The target is an anti-sigma factor antagonist from Quadrisphaera setariae: MEAAPASRPGGVGPIDVAAPVAAPGRAVVGLVLDSRQHSGWAVLRAAGEVDLFTADTFAEAIRALLPPAPVPSPRGVVIDLLQVAFMDSTGLGVLVGGYQRAKRSGRALRLTGTSDQLQMMLSVTGLAAVLEVFPDVEAATA

The starting design is a 72-residue minibinder: MSEEERRILKEFLRYLNRKYGNHPELKELLEILEEHGDEDFFDEHLDAIKALILAILENEEEEEEEEEEEEQ

Structure prediction before any mutation:
């Protein structure tokens, strides 16, 4: 009876095995997150989907990178969304909340790797004016 | 605007209303959009809707900043 060797959550998912990350990541069904420090930024890489099932995990990860005392990443957070295939309005709200949290402490929240879907959401809502999008992580951390 | 784009915008406005529920202009806009919003209404008023979104976010940012300073 080896058909289900792993319990939920964290399952049999070869997701972590097939997608090498720079640092030990965090996974919930549908979303994998990891982070690293670079040039005074926290760089958060996300893979999968941001929806009602994963949004709280995503928000918590962003919040953890923006503590009230900003010593580890004084410039802010870059969110690399290159491997995020789907985001709904809840996910967009998480990004807005992260932006506001960063700004309260004099830090920034920057985006890169935005999908066509997310770019449409930013355009129709006007949030491109506050959620700055960069071509890649190198540009976003310059 | 496509039907999908209108749905996305309405859903985000609902999110803002739940999160920051003290903006009468937003509540009025949502009532209009839920009952009468169509492609022509969104296209005609899109810039104003975007401006309202940004104004709400900027206002809430300033209020949060003041609260943190008072707690210091």
């Amino acid at each position: 009876m080896e058909a289900a060797p792993a319990s939920r959550p964290g399952g049999v998912g070869p997701i972590d095995v097939a997608a090498p990350v720079a640092a030990p990541g965090r996974a919930v069904v549908g979303l994998v997150l990891d982070s690293r420090q670079h040039s005074g930024w926290a760089v958060l890489r996300a893979a999968g989907e941001v929806d009602l099932f994963t949004a709280d995990t995503f928000a918590e990860a962003i919040r953890a990178l923006l503590p009230p005392a900003p010593v580890p990443s004084p410039r802010g957070v870059v969110i690399d969304l290159l491997q995020v295939a789907f985001m709904d309005s809840t996910g967009l709200g998480v990004l807005v909340g992260g932006y506001q949290r960063a700004k309260r402490s004099g830090r920034a929240l920057r985006l890169t790797g935005t999908s066509d879907q997310l770019q449409m959401m930013l355009s129709v809502t006007g949030l491109a004016a506050v959620l700055e999008v960069f071509p890649d992580v190198e540009a976003a951390t310059a | 605007m496509s039907e999908e784009e209108r749905r996305i915008l309405k859903e985000f406005l609902r999110y803002l209303n739940r999160k920051y529920g003290n903006h009468p202009e937003l509540k009025e806009l949502l009532e209009i959009l839920e009952e009468h919003g169509d492609e022509d209404f969104f296209d005609e008023h899109l810039d104003a809707i975007k401006a309202l979104i940004l104004a709400i976010l900027e206002n809430e940012e300033e209020e949060e900043e003041e609260e943190e300073e008072e707690e210091q």

The site is mostly helical. It has a hydrophobic patch (L92, V96, M120, M121, V124, T125, L127, V130), with polar S89, Q100, K103 and R104 at its edges. The binder meets it mainly with helices 1 and 3. Below, residues numbered 89 and higher are the target's, and all others are the binder's.

None of these binders was made or assayed, so all structures and binding effects are predictions. Each design is compared with the template, the best design so far.

## Design 1: E11H+Y15L+K50V+E61Q

In the template, E11 grazes S89, Y15 rests on G93, and E61 pairs with K103. K50 hydrogen-bonds to the S123 backbone and lies along V124, T125 and G126.

Predicted affinity falls sharply, and no reliable pose emerges. Losing both the hydrogen bond and the salt bridge may contribute.

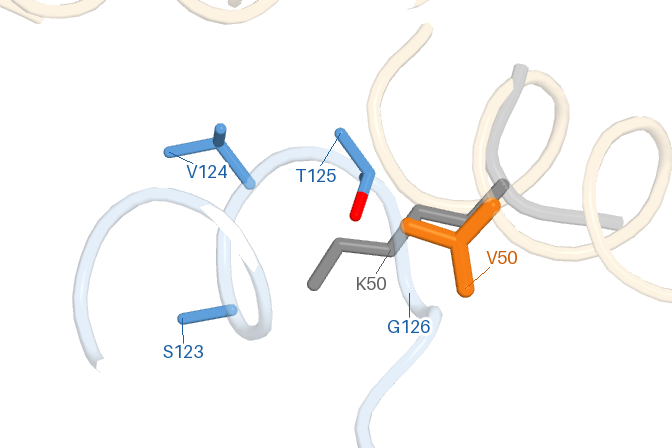
K50V overlaid on the template's pose near target S123 to G126, with the old side chain gray, the new orange and the target blue. Dashes in these pictures mark polar contacts in a single prediction; the text follows the consensus of the predictions, so the two can differ.

## Design 2: E4M+F12W+L57N+E61Y

E4 touches M120, F12 sits against L92, T125 and L127, L57 contacts V96, and E61 pairs with K103.

The calculation disfavors this set. W12 adds S89 and G93, but the salt bridge disappears and polar N57 now faces hydrophobic V96, plausibly a poor trade.

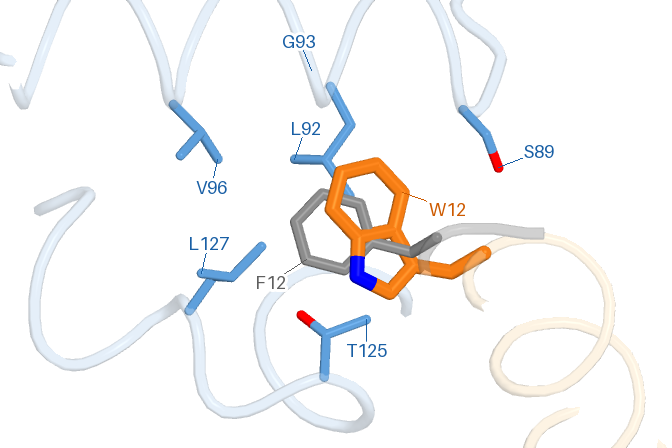
F12W among target S89, L92, G93, T125 and L127.

## Design 3: E5R+L9R+F12Y+E64Q

E5 lies on M120 and V124, L9 and F12 share T125, and E64 pairs with R104.

By the model, binding is far less likely, and the binder cannot be placed with confidence. The hydrophobic patch may tolerate the arginines or the added hydroxyl poorly.

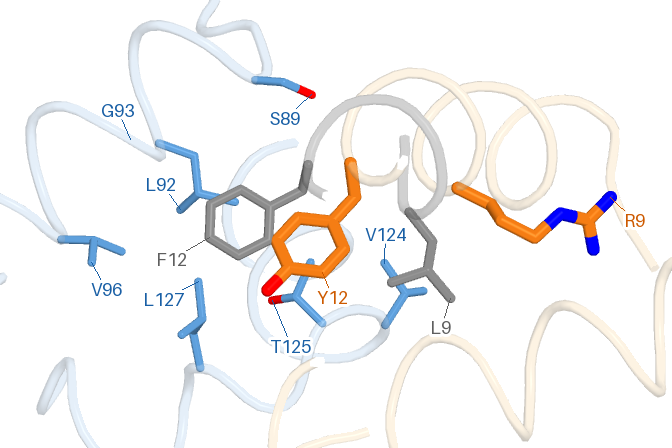
F12Y and L9R overlaid on the template's pose near target L92, V124, T125 and L127.

## Design 4: K50Q

K50 runs past V124, T125 and G126 and bonds to the S123 backbone.

Predicted affinity rises, and this design becomes the template. Q50 hydrogen-bonds to the backbones of both S123 and V124. A neutral amide probably suits this helix end because it satisfies backbone groups without burying a charge.

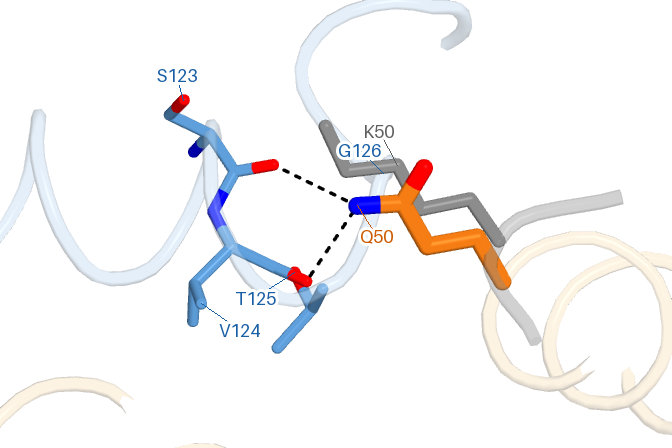
K50Q beside target S123, V124, T125 and G126.

## Design 5: E64A

E64 forms a salt bridge with R104.

Predicted affinity is about the same, so the template stays. A64 only grazes R104, and E68 loses a bridge to R101, suggesting that these peripheral charge pairs add little.

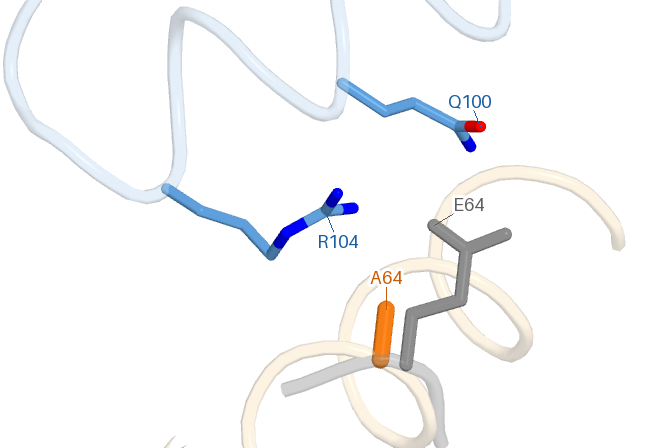
E64A near target Q100 and R104.

## Design 6: E5D+Y15H+E61A+E64A

E5 touches M120 and V124, and Y15 covers S89, T90 and G93. E61 and E64 pair with K103 and R104, respectively.

This design is less likely to bind, by the model. H15 gains a hydrogen bond to S89, but both bridges go, D5 leaves M120, and I8 and F12 lose hydrophobic contacts. Looser packing along helix 1 may be responsible.

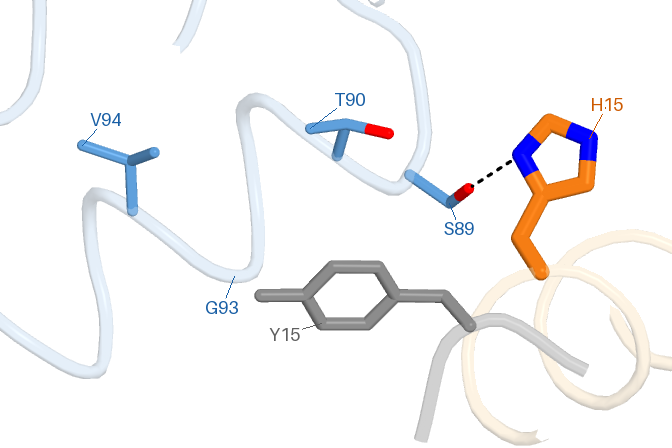
Y15H near target S89, T90 and G93.

## Design 7: F41L

F41, in helix 3, has no persistent contact with the target.

The calculation is indifferent, and the mutation is dropped. L41 also stays off the interface, which likely explains the result.

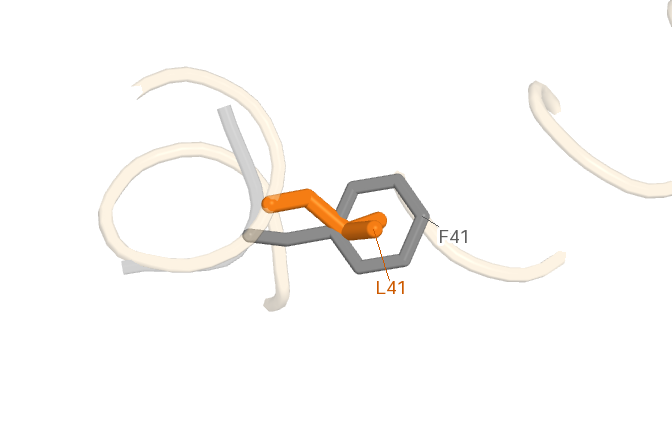
F41L, with no target residue close enough to show.

## Design 8: E68L

E68, in the binder's tail, pairs with R101 and R104.

Predicted affinity hardly moves, leaving the template in place. L68 merely brushes the arginines. Exposed salt bridges often contribute little because water competes for the charges.

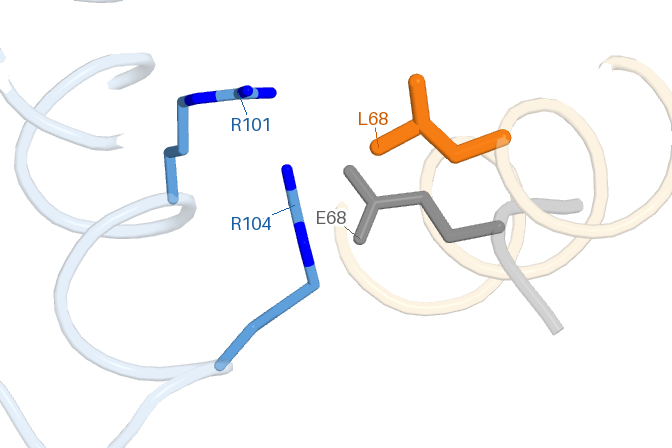
E68L near target R101 and R104.

## Design 9: E5V

E5 rests against M120 and V124.

Predicted affinity falls. V5 touches the same residues, so contacts do not explain the loss. One possibility is that valine, which branches next to the backbone, fits this part of the helix poorly.

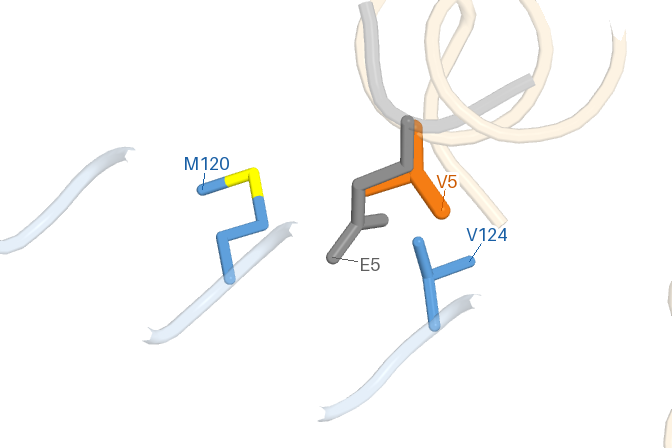
E5V beside target M120 and V124.

## Design 10: E5Y+F12W+I53T+E61T

E5 contacts M120 and V124, F12 spans S89, L92, T125 and L127, I53 touches T125, and E61 meets Q100 and K103.

The combination is disfavored by the calculation. W12 loses S89, including a backbone hydrogen bond, T53 shifts to L127, and T61 trades the salt bridge for a bond to Q100. Both designs containing W12 fare worse, though neither isolates it.

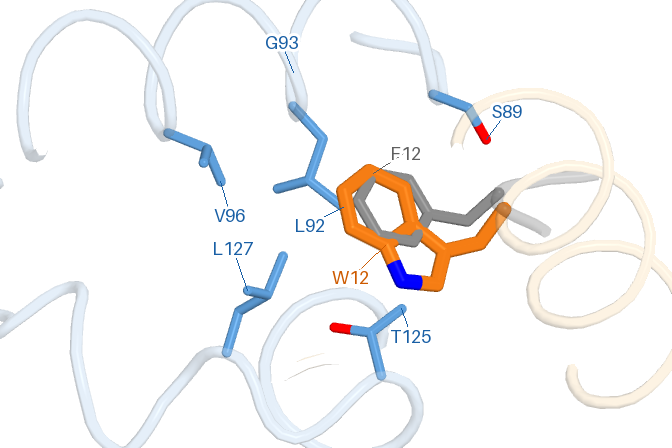
F12W near target S89, L92, T125 and L127.

## Design 11: E4D+E5Q+L57V+E68Y

E4 and E5 touch M120, with E5 also on V124. L57 contacts V96 and bonds through its backbone to Q100, while E68 pairs with R101 and R104.

The calculation favors this design, and all four mutations enter the template. V57 adds Y99, Q5 keeps its neighbors, and D4 and Y68 disengage. Elsewhere, Y20 bonds to Q100, and I53 and L54 reach L127. Helix 3 may sit more snugly, but no single mutation can be credited.

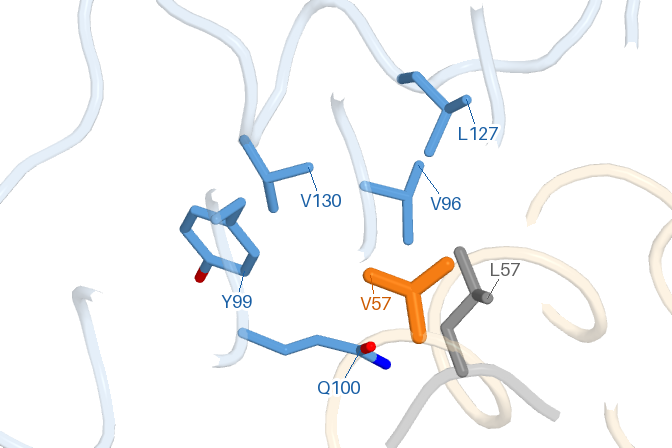
L57V among target V96, Y99, Q100 and L127.

## Design 12: F12A+Y15W+Y20W+E61G

F12 occupies the hydrophobic patch, Y15 covers T90 and G93, Y20 bonds to Q100, and E61 now pairs with R104.

Predicted affinity drops steeply. Both tryptophans contact the target, but A12 scarcely reaches T125, and the Y20 hydrogen bond and E61 bridge vanish. Removing the central ring probably leaves a gap, and glycine may weaken helix 3.

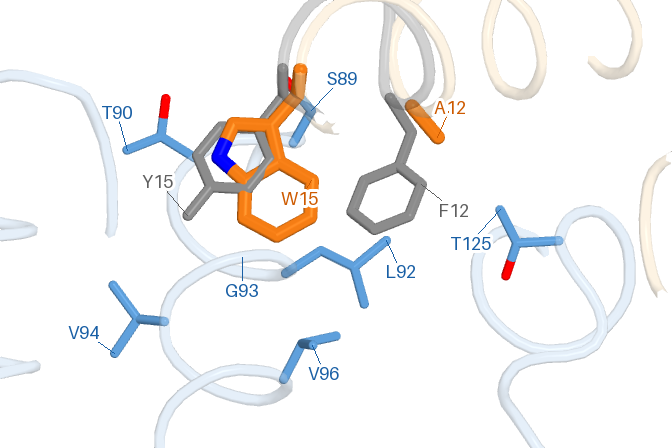
F12A and Y15W near target L92, G93, V96 and T125.

## Design 13: F12Y+Q50M+I53K+L54F

F12 and I53 share T125 and L127, Q50 bonds to the target backbone, and L54 touches L127, A129 and V130.

The calculation strongly disfavors this design and finds no dependable pose. Methionine cannot replace the amide's hydrogen bonds, and K53 may bury a charge. Y12 again accompanies a large loss, though never on its own.

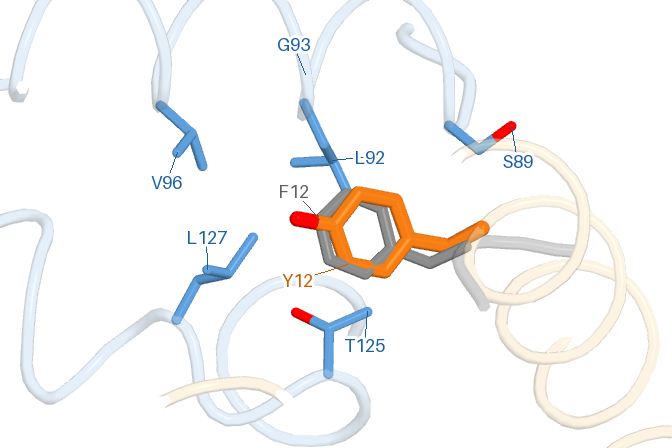
F12Y overlaid on the template's pose near target L92, T125 and L127.

## Design 14: Y20S+V57Q+E58K+E61S

Y20 bonds to Q100, V57 contacts V96 and Y99, E58 engages Y99 and K103, and E61 pairs with R104.

By the model, binding becomes less likely. S61 hydrogen-bonds to R104, but S20 loses Q100, neither Q57 nor K58 holds Y99, and both salt bridges go. These losses probably add up.

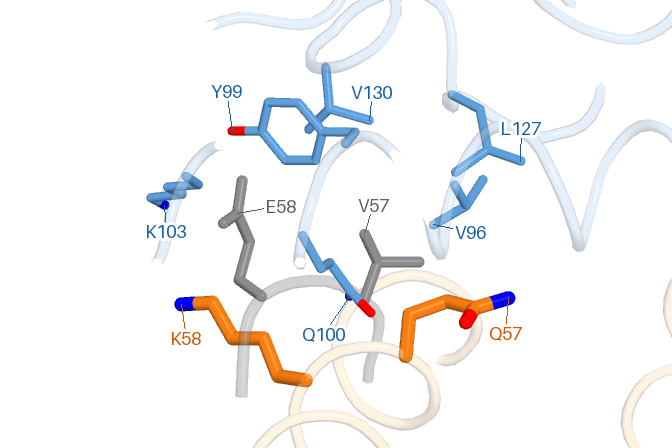
V57Q and E58K near target V96, Y99, Q100 and K103.

## Design 15: D40N

D40 makes no lasting contact with the target.

Predicted affinity holds level, and the template is retained. N40 is equally uninvolved, so this charge seems unimportant to the interface.

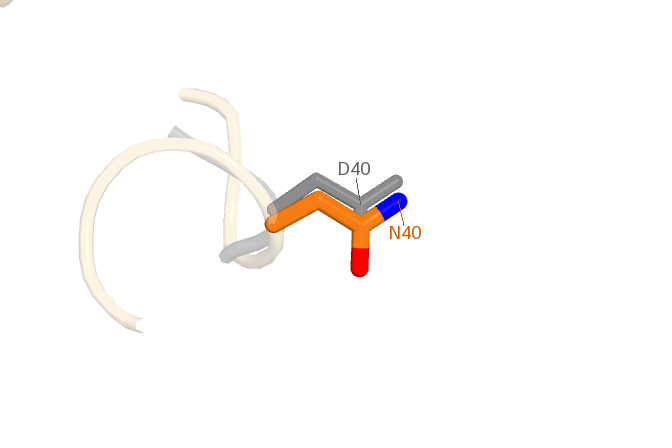
D40N, with no target residue in drawing range.

## Design 16: D43E

D43 also sits off the interface.

The model finds binding about as likely as before, so D43 stays. E43 gains no steady partner, and Q5 loses V124 at no evident cost.

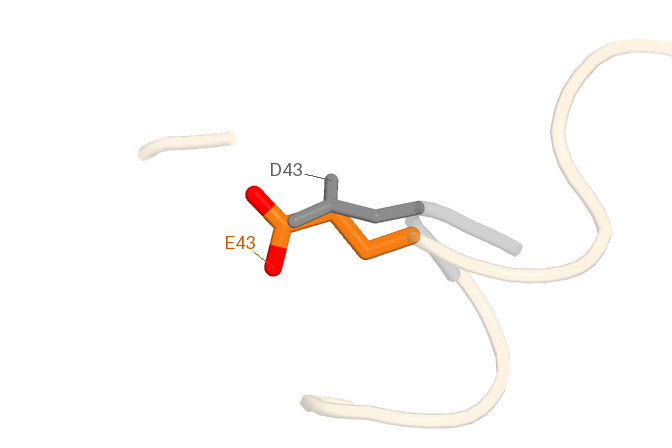
D43E, with no target residue near enough to draw.

## Design 17: I8V+Y20R+L46V+E58R

I8 contacts M120 and M121, Y20 bonds to Q100, L46 grazes V124, and E58 engages Y99 and K103.

Predicted affinity is essentially unchanged, and the template stands. V8 adds V124, V46 still grazes it, and R20 preserves the Q100 bond. R58 touches V130 and bonds through its backbone to K103, perhaps offsetting the lost glutamate contacts.

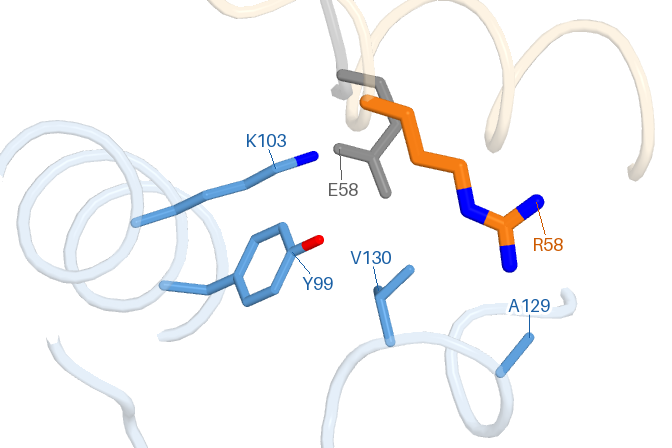
E58R near target Y99, K103, A129 and V130.

## The resulting binder

The best overall is design 11, which carries E4D+E5Q+K50Q+L57V+E68Y and has a confidently modelled interface and higher predicted affinity than the start: MSEDQRRILKEFLRYLNRKYGNHPELKELLEILEEHGDEDFFDEHLDAIQALILAIVENEEEEEEEEYEEEQ

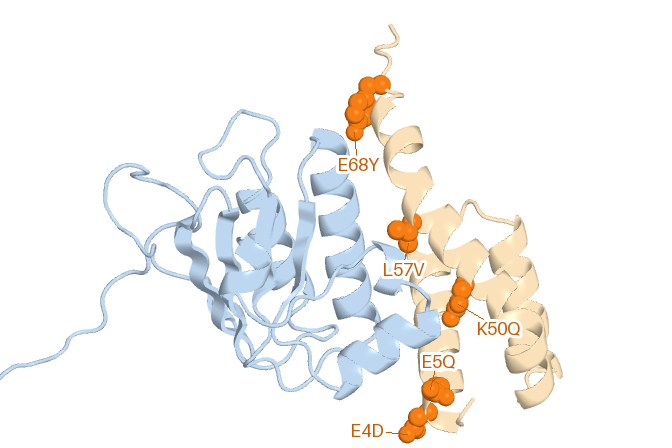
The final complex, with the target pale blue, the binder pale orange and side chains that differ from the start as orange spheres.

The predictions favor a hydrophobic center: I8 and L9 along target M120 to T125, F12 against L92, T125 and L127, and I53, L54 and V57 extending the packing toward V130, V96 and Y99. Beside it, they favor glutamine at binder position 50, bonding to the S123 and V124 backbone, the only gain traced to a single mutation.

At the rim, the favored designs have glutamine or glutamate at position 5, tyrosine at 15, and polar partners for Q100, K103 and R104 at 20, 58 and 61. The single mutations tried at 40, 41, 43, 64 and 68 matter little.

The calculations argue against valine at 5. Less certainly, because these mutations come in groups, they discourage replacing F12, removing the hydrogen bonds at 50, and putting charged or polar side chains at 9, 53 or 57.